Scientist: The target is an RIIa domain-containing protein from Rhodosorus marinus, possibly just one domain of it, and the binder is a nanobody.

Target sequence: MEEASAEEDLISEVEAVLRELTKECLRTQPKDMPGFCRSFLAPGSSGSEPDPVRPGLKQRPDDWLEFSTELEQTLKDLTKACLLEKPRDVRNFCYSYFQRRIGNK

Starting nanobody: EVQLVESGGGLVQAGGSLRLSCAASGSISRIVFAGWYRQAPGKQRVVVASIISPSFILYSNSVKGRFTISRDNAKNTVYLQMNSLKPEDTAVYYCWLLDADGLEYWGQGTQVTVSS

Folding the sequences together gives this model.
């Protein structure tokens, strides 16, 4: 097995998780981003079931720049952790990542 | 309403270059996340490159150093500059965009064929 193939699989899995998190965070614009990301990634969660309150009902968050900055930083930190640890199960690693952030106050 | 049009694909010799473009038409919210994916015959579609911001870009290891993703927000266009092309880069390349409302869009694909 070539090492380049294993690294491509890692990057593909990380990108998939980032894409789903980004999509759902944009749709819900959560105030507690680490908690939301953990819940979305939890085993057995139906991550495609949105909050009954649709983003259209809350069309403009008061501080889009602040929200988008937090989202970008969250995704960067998560990506860095994944690339350093190279987990075999990226989704489960990301779930544990957010659990640790919430639990390690 | 919003349609993605990929262009720039084609046949090129190994060592050559191509520049793919993906233009979003119509009224689109600000692009937040964009990427290029490829699917070789008989293989899964896999990420090639993705961009959230100029300081947050991901590349697959197989293209790192050879491909560059960028975007032009004024034109709602995403680019993939592909240099030092190899036969293993042969695939259908797809553009993906995610807008500020959380809506995602996929292009229909453009063929890239690299001959030796």
């Amino acid at each position: 097995m070539e090492e380049a193939s294993a690294e491509e699989d890692l990057i593909s899995e990380v990108e998939a998780v980032l894409r789903e998190l980004t999509k759902e965070c944009l749709r819900t614009q959560p105030k507690d981003m680490p908690g939301f990301c953990r819940s979305f990634l939890a085993p057995g969660s139906s991550g495609s079931e949105p909050d009954p309150v649709r983003p259209g009902l809350k069309q403009r968050p008061d501080d889009w720049l602040e929200f988008s900055t937090e989202l970008e930083q969250t995704l960067k930190d998560l990506t860095k952790a994944c690339l350093l640890e190279k987990p075999r199960d990226v989704r489960n690693f990301c779930y544990s990542y957010f659990q640790r952030r919430i639990g390690n106050k | 309403e919003v349609q993605l049009v990929e262009s720039g694909g084609g046949l090129v010799q190994a060592g050559g270059s191509l520049r793919l473009s993906c233009a979003a038409s119509g009224s689109i919210s600000r692009i937040v996340f964009a990427g290029w994916y490829r699917q070789a015959p008989g293989k899964q579609r896999v990420v090639v490159a993705s961009i959230i911001s100029p300081s947050f870009i991901l590349y697959s290891n197989s293209v790192k150093g050879r491909f560059t993703i960028s975007r032009d927000n004024a034109k709602n266009t995403v680019y993939l500059q592909m240099n030092s092309l190899k036969p293993e880069d042969t695939a259908v390349y797809y553009c993906w965009l995610l807008d500020a409302d959380g809506l995602e869009y996929w292009g229909q694909g453009t063929q890239v064929t690299v001959s030796s």

What is the site like?

Colleague: It is helical, mixing hydrophobic residues such as Ile11, Leu26, Trp64 and Leu75 with charged ones such as Glu15, Arg19, Lys23 and Glu72. The starting nanobody has no reliable pose on the target. All structures and effects on binding here are computed estimates, untested by experiment. Numbering runs sequentially along each chain, without an antibody scheme, and every substitution is in the nanobody.

Scientist: What does the first trial, tyrosine 59 to glycine in CDR2, do?

Colleague: Predicted binding is essentially unchanged. With or without the ring, the nanobody finds no definite placement, so the starting design remains the current lead.

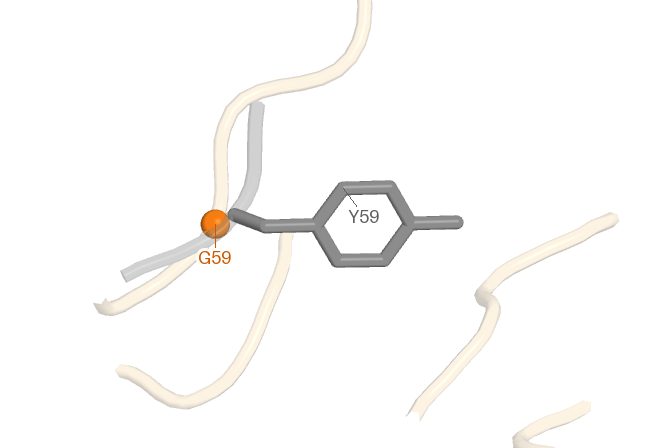
Tyrosine 59 to glycine, with no target residue near enough to draw; close-ups show old side chains in gray, new ones in orange and target residues in blue. In every panel, a dashed line is a polar contact in that particular model; the description keeps to bonds found in a majority of the models.

Scientist: And tyrosine 59 to histidine, with alanine 100 to tryptophan in CDR3?

Colleague: That is a poorer predicted binder. Neither version docks convincingly, so no contacts explain the drop or assign it to either substitution.

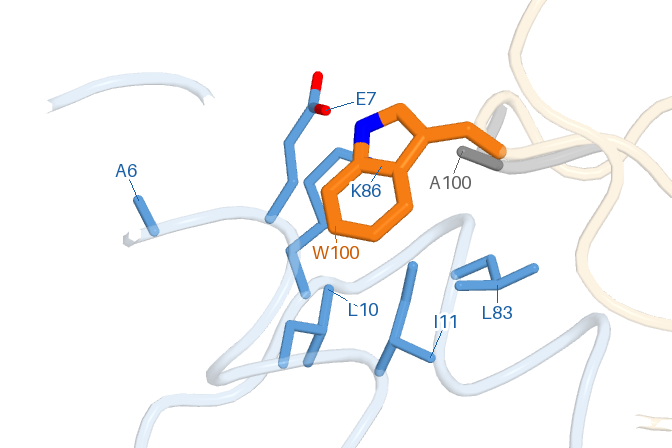
Alanine 100 to tryptophan, with the old binder laid onto the new pose, near target residues including Glu7, Ile11 and Leu83.

Scientist: What about phenylalanine 33 to aspartate in CDR1?

Colleague: Predicted binding stays about the same. Trading a ring for a charge is drastic, but with no settled interface it says little about the position.

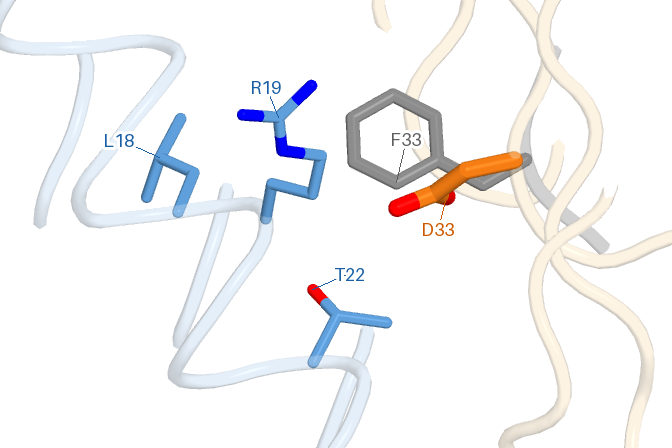
Phenylalanine 33 to aspartate, with target Leu18, Arg19 and Thr22.

Scientist: Glutamate 104 to serine, in CDR3?

Colleague: The model finds it about equally likely to bind. A negative charge goes, and the placement remains uncertain.

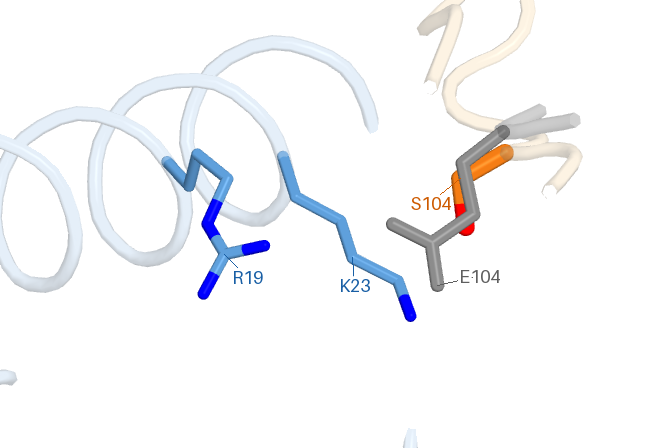
Glutamate 104 to serine, with target Arg19 and Lys23.

Scientist: How do leucine 98 to isoleucine and aspartate 101 to tyrosine fare together?

Colleague: They leave predicted binding much as it is. Moving a branch and adding a ring in CDR3 produce no dependable pose.

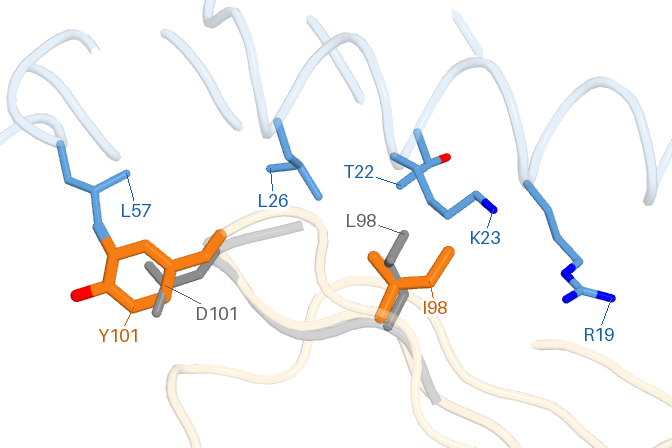
Leucine 98 to isoleucine and aspartate 101 to tyrosine, with target Arg19, Thr22, Lys23 and Leu26.

Scientist: And phenylalanine 56 to isoleucine with isoleucine 57 to threonine?

Colleague: Predicted binding is reduced. Both cut hydrophobic surface from CDR2, but without a trustworthy pose the cause is unclear. The starting design stays the current lead.

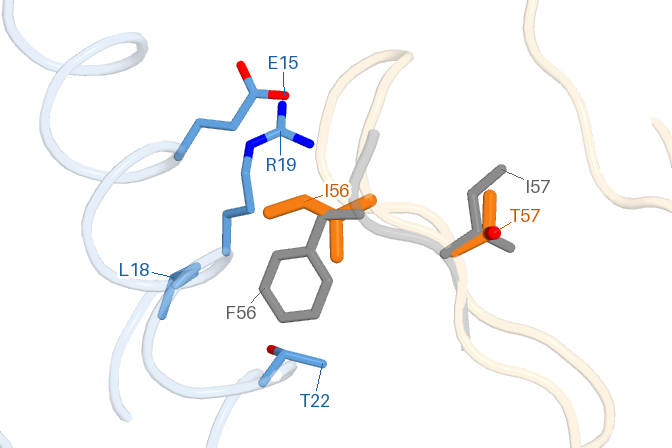
Phenylalanine 56 to isoleucine and isoleucine 57 to threonine, with the old binder laid onto the new pose, near target Glu15, Leu18, Arg19 and Thr22.

Scientist: What happens with valine 32 to tyrosine, in CDR1?

Colleague: It is a better predicted binder and becomes the current lead. Where valine gives no clear pose, tyrosine settles against the target's Thr22, Leu26, Trp64 and Leu71 and hydrogen-bonds to the backbone of Ser68 and Glu72. The ring probably spans a hydrophobic patch that valine is too short to fill, anchoring the nanobody.

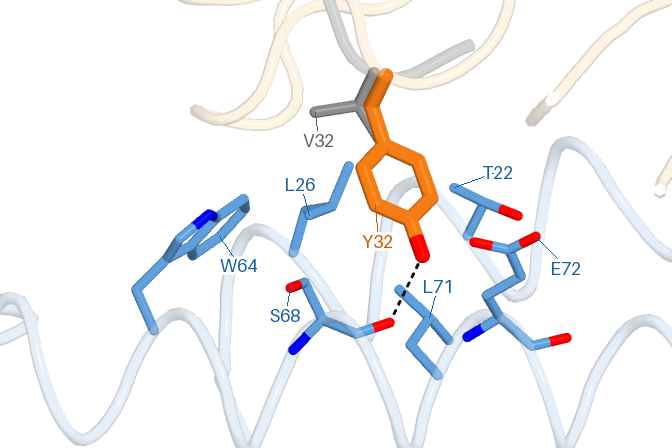
Valine 32 to tyrosine, with target Thr22, Leu26, Trp64, Ser68, Leu71 and Glu72.

Scientist: From there, what about tyrosine 32 to arginine with phenylalanine 56 to asparagine?

Colleague: The pair is predicted to destabilize the complex. Arg32 keeps the target's Leu26 and hydrogen-bonds to Ser68, but loses Thr22, Trp64 and Leu71. The nanobody's Phe56 lies against target Leu75, Lys76 and Thr79, whereas asparagine retains only Thr79, adding a hydrogen bond there. The pose shifts, and other CDR2 contacts with target Glu72 and Lys76 disappear. Polar groups seem poor replacements for these rings, though this trial cannot apportion the loss.

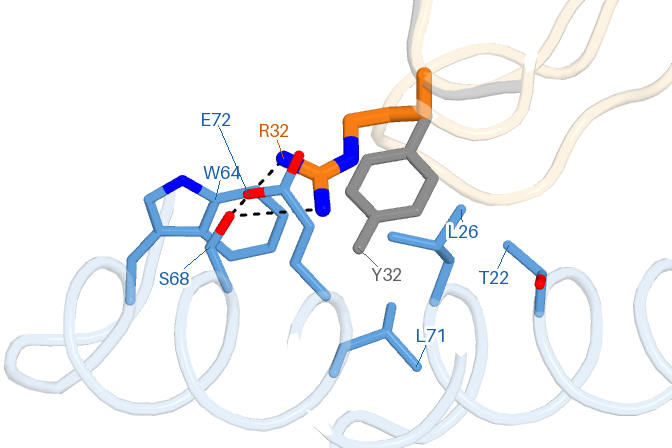
Tyrosine 32 to arginine, with target residues including Leu26, Trp64, Ser68 and Leu71.

Scientist: Leucine 58 to tryptophan, in CDR2?

Colleague: By the model, that is less likely to bind. Leucine rests against the target's Ile11 and Glu15, and with tryptophan the pose becomes uncertain. The larger ring may not fit there.

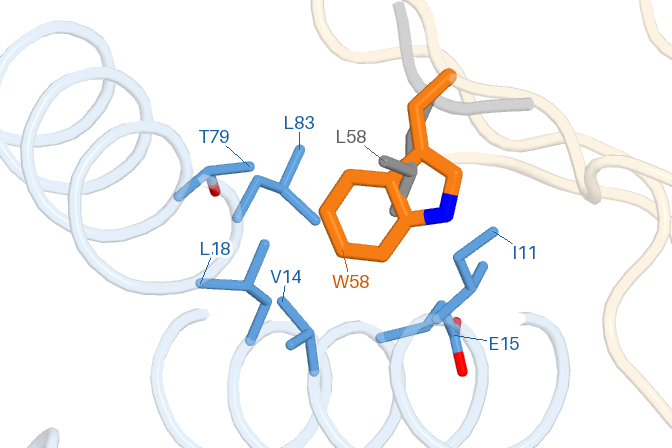
Leucine 58 to tryptophan, with target residues including Ile11, Glu15, Thr79 and Leu83.

Scientist: What does phenylalanine 56 to lysine do alone?

Colleague: It reduces predicted binding. Lysine keeps the target's Thr79 but gives up Leu75 and Lys76. Other contacts rearrange, with the nanobody's Tyr32 gaining Glu72 but losing Trp64 and its bond to Ser68. A flexible, charged chain probably covers this surface less well than a ring, and target Lys76 may repel it.

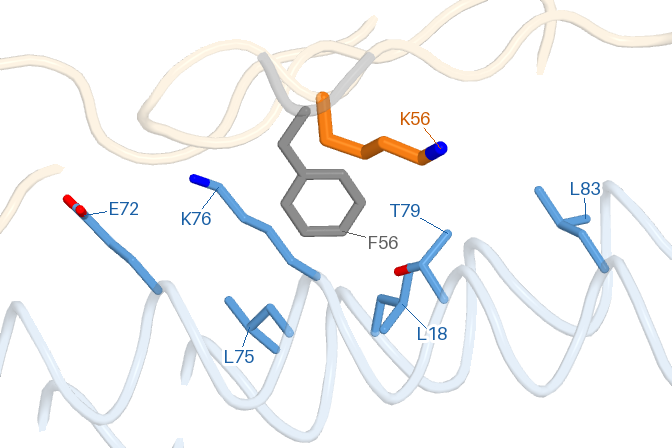
Phenylalanine 56 to lysine, with target residues including Leu75, Lys76 and Thr79.

Scientist: And leucine 58 to glycine?

Colleague: That is a far poorer predicted binder. No side chain remains to meet the target's Ile11 and Glu15, and the pose is no longer reliable. Together with the tryptophan result, this suggests a need for a medium-sized hydrophobic group.

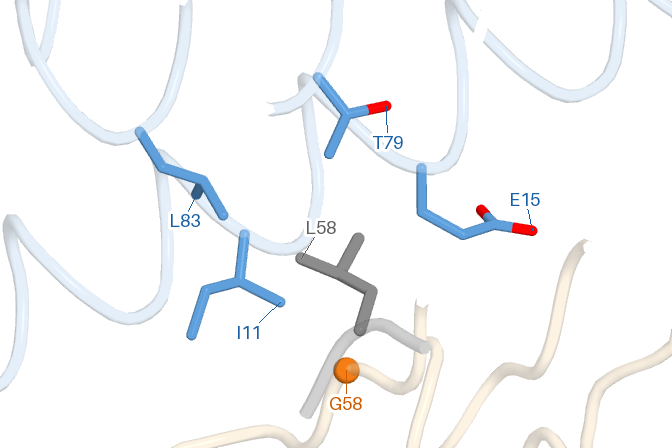
Leucine 58 to glycine, with target Ile11, Glu15, Thr79 and Leu83.

Scientist: How about phenylalanine 33 to proline?

Colleague: Predicted binding is greatly reduced. The phenyl ring sits against the target's Leu18, Arg19 and Thr22, while the proline variant has no secure placement. Proline removes that packing and may distort the backbone beside the nanobody's Tyr32. Aspartate presumably made no difference earlier because there was no settled interface to lose.

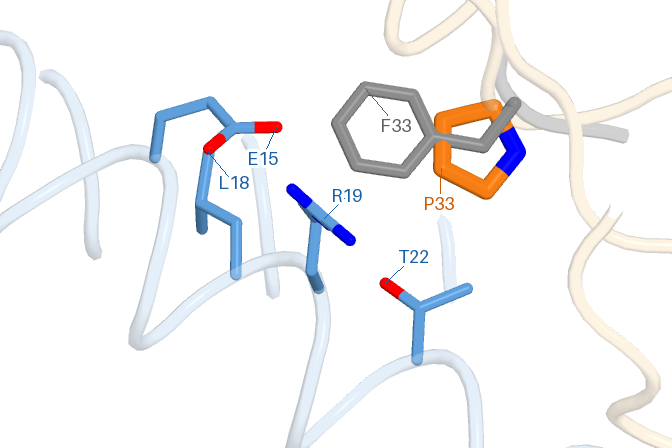
Phenylalanine 33 to proline, with the variant laid onto the earlier pose, near target Glu15, Leu18, Arg19 and Thr22.

Scientist: Tryptophan 96 to phenylalanine, at the base of CDR3?

Colleague: This is predicted to stabilize the complex, and it becomes the current lead. Both rings contact the target's Arg19. Meanwhile the nanobody's Ile52 loses target Leu75, and its Glu104 loses a salt bridge to Arg19. The smaller ring may fit more easily, but the contacts do not explain the gain.

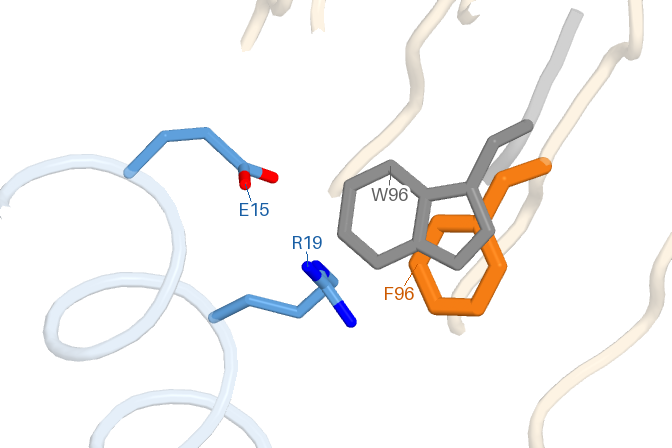
Tryptophan 96 to phenylalanine, with target Glu15 and Arg19.

Scientist: What about aspartate 101 to threonine?

Colleague: Predicted binding hardly moves, so the current lead stays. Either side chain only grazes the target's Arg27, suggesting that this charge contributes little.

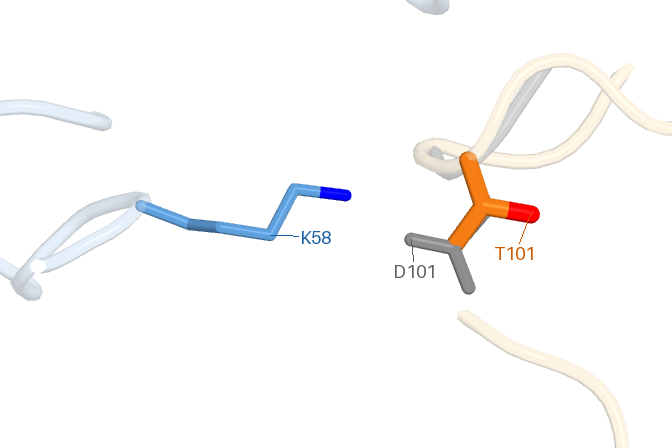
Aspartate 101 to threonine, with target Lys58.

Scientist: And leucine 98 to methionine with alanine 100 to glutamate?

Colleague: Predicted binding is improved, and both enter the current lead. Methionine keeps leucine's contacts with the target's Thr22, Lys23 and Leu26 and also reaches Arg19, perhaps because its unbranched chain can follow the helix. Glutamate, like alanine, lies against target Trp64. Neither substitution is tested alone, so the credit belongs to the pair.

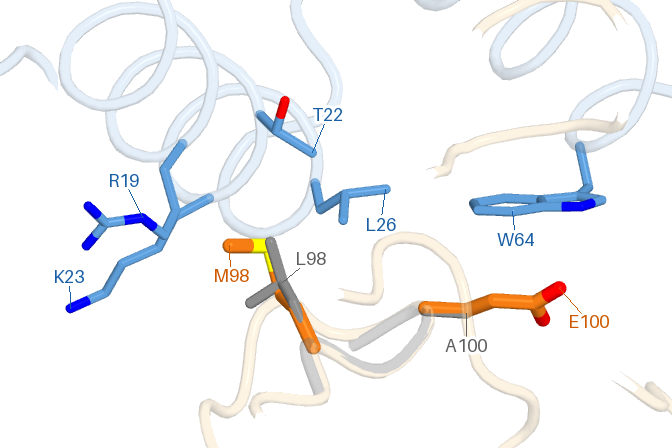
Leucine 98 to methionine and alanine 100 to glutamate, with target Arg19, Thr22, Lys23, Leu26 and Trp64.

Scientist: Serine 55 to tyrosine, in CDR2?

Colleague: The model makes it less likely to bind. Serine hydrogen-bonds to the target's Lys76, whereas tyrosine merely brushes Glu72. The nanobody's Ile52 and Ser53 also lose their hold on Glu72, despite new packing by its Ile52 and Pro54. The bulky ring seems to disturb a polar edge that suits small residues.

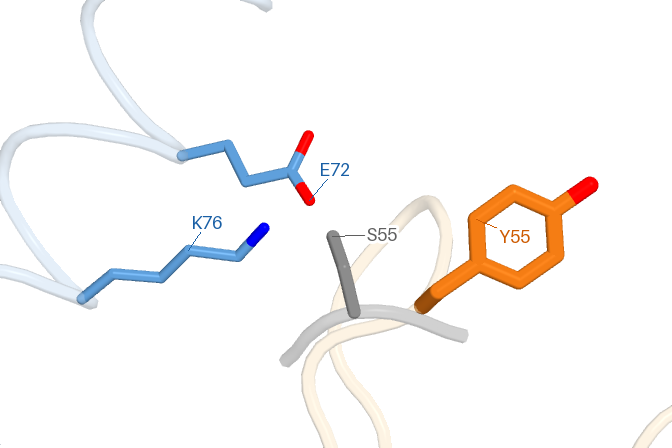
Serine 55 to tyrosine, with target Glu72 and Lys76.

Scientist: What about phenylalanine 96 to tyrosine with glycine 102 to leucine?

Colleague: Together they are predicted to destabilize the complex severely. Tyr96 still contacts the target's Arg19. Glycine only skims target Lys23, Leu26 and Arg27, while leucine presses against Leu26, Arg27 and Arg54, and the nanobody's Met98 loses Leu26. Leucine may crowd the loop, or the added hydroxyl may be poorly accommodated; the trial cannot separate them.

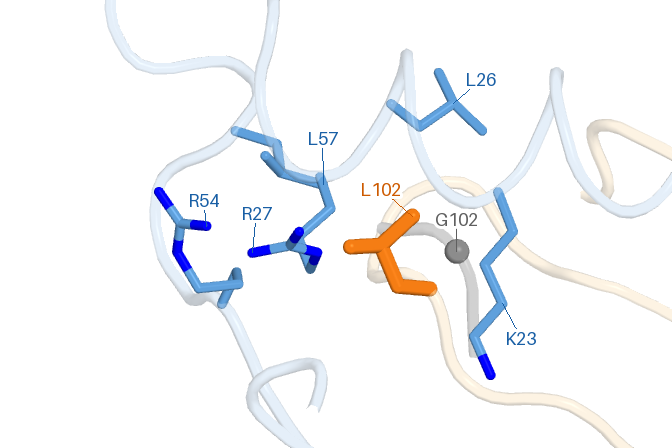
Glycine 102 to leucine, with target residues including Leu26, Arg27 and Arg54.

Scientist: And tyrosine 32 to lysine?

Colleague: It is a much poorer predicted binder. In the current lead, tyrosine covers the target's Thr22, Leu26, Trp64 and Leu71, and lysine keeps only Leu26. A new salt bridge from nanobody Asp101 to target Lys58 does not compensate. As the valine and arginine variants also suggest, this patch seems to favor a broad ring.

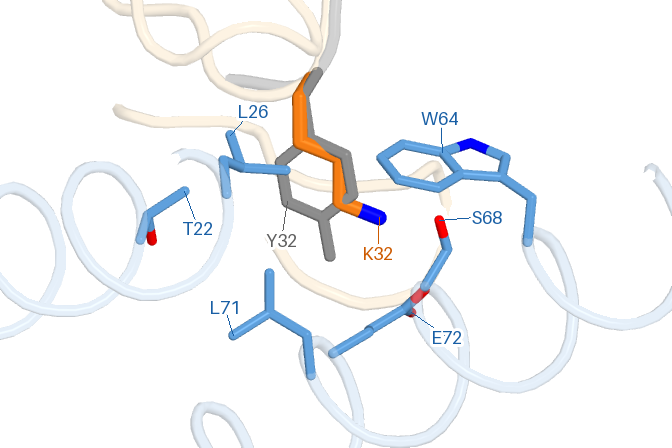
Tyrosine 32 to lysine, with target residues including Thr22, Leu26, Trp64 and Leu71.

Scientist: Which design is best overall?

Colleague: The one carrying valine 32 to tyrosine, tryptophan 96 to phenylalanine, leucine 98 to methionine and alanine 100 to glutamate. It is a far better predicted binder than the start, with a confidently modeled interface.

Final nanobody: EVQLVESGGGLVQAGGSLRLSCAASGSISRIYFAGWYRQAPGKQRVVVASIISPSFILYSNSVKGRFTISRDNAKNTVYLQMNSLKPEDTAVYYCFLMDEDGLEYWGQGTQVTVSS

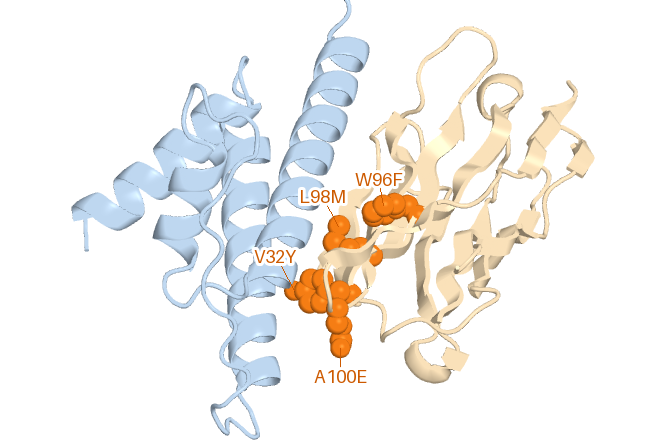
The final complex, with the target in pale blue, the binder in pale orange and side chains that differ from the start as orange spheres.

Scientist: So what does this target want from a binder?

Colleague: The predictions favor aromatic packing in several places: the nanobody's Tyr32 on the patch around Leu26, Trp64 and Leu71, Phe33 on Arg19 and Thr22, and Phe56 on Leu18, Leu75, Lys76 and Thr79. Size matters too, with leucine at 58 against target Ile11 and Glu15, and phenylalanine preferred to tryptophan at 96. Met98 and Glu100 are favored as a pair.

Polar contacts complete the modeled interface. The nanobody's Ser53 and Ser55 hydrogen-bond to target Glu72 and Lys76, and its Glu104 forms a salt bridge with Lys23. Its framework residues Tyr37, Asn61 and Ser62, never varied here, add hydrogen bonds along the helix from Glu7 to Arg19.

The predictions argue against positive charges at nanobody positions 32 and 56, proline at 33, a bulky ring at 55, glycine or tryptophan at 58, and tyrosine at 96 combined with leucine at 102.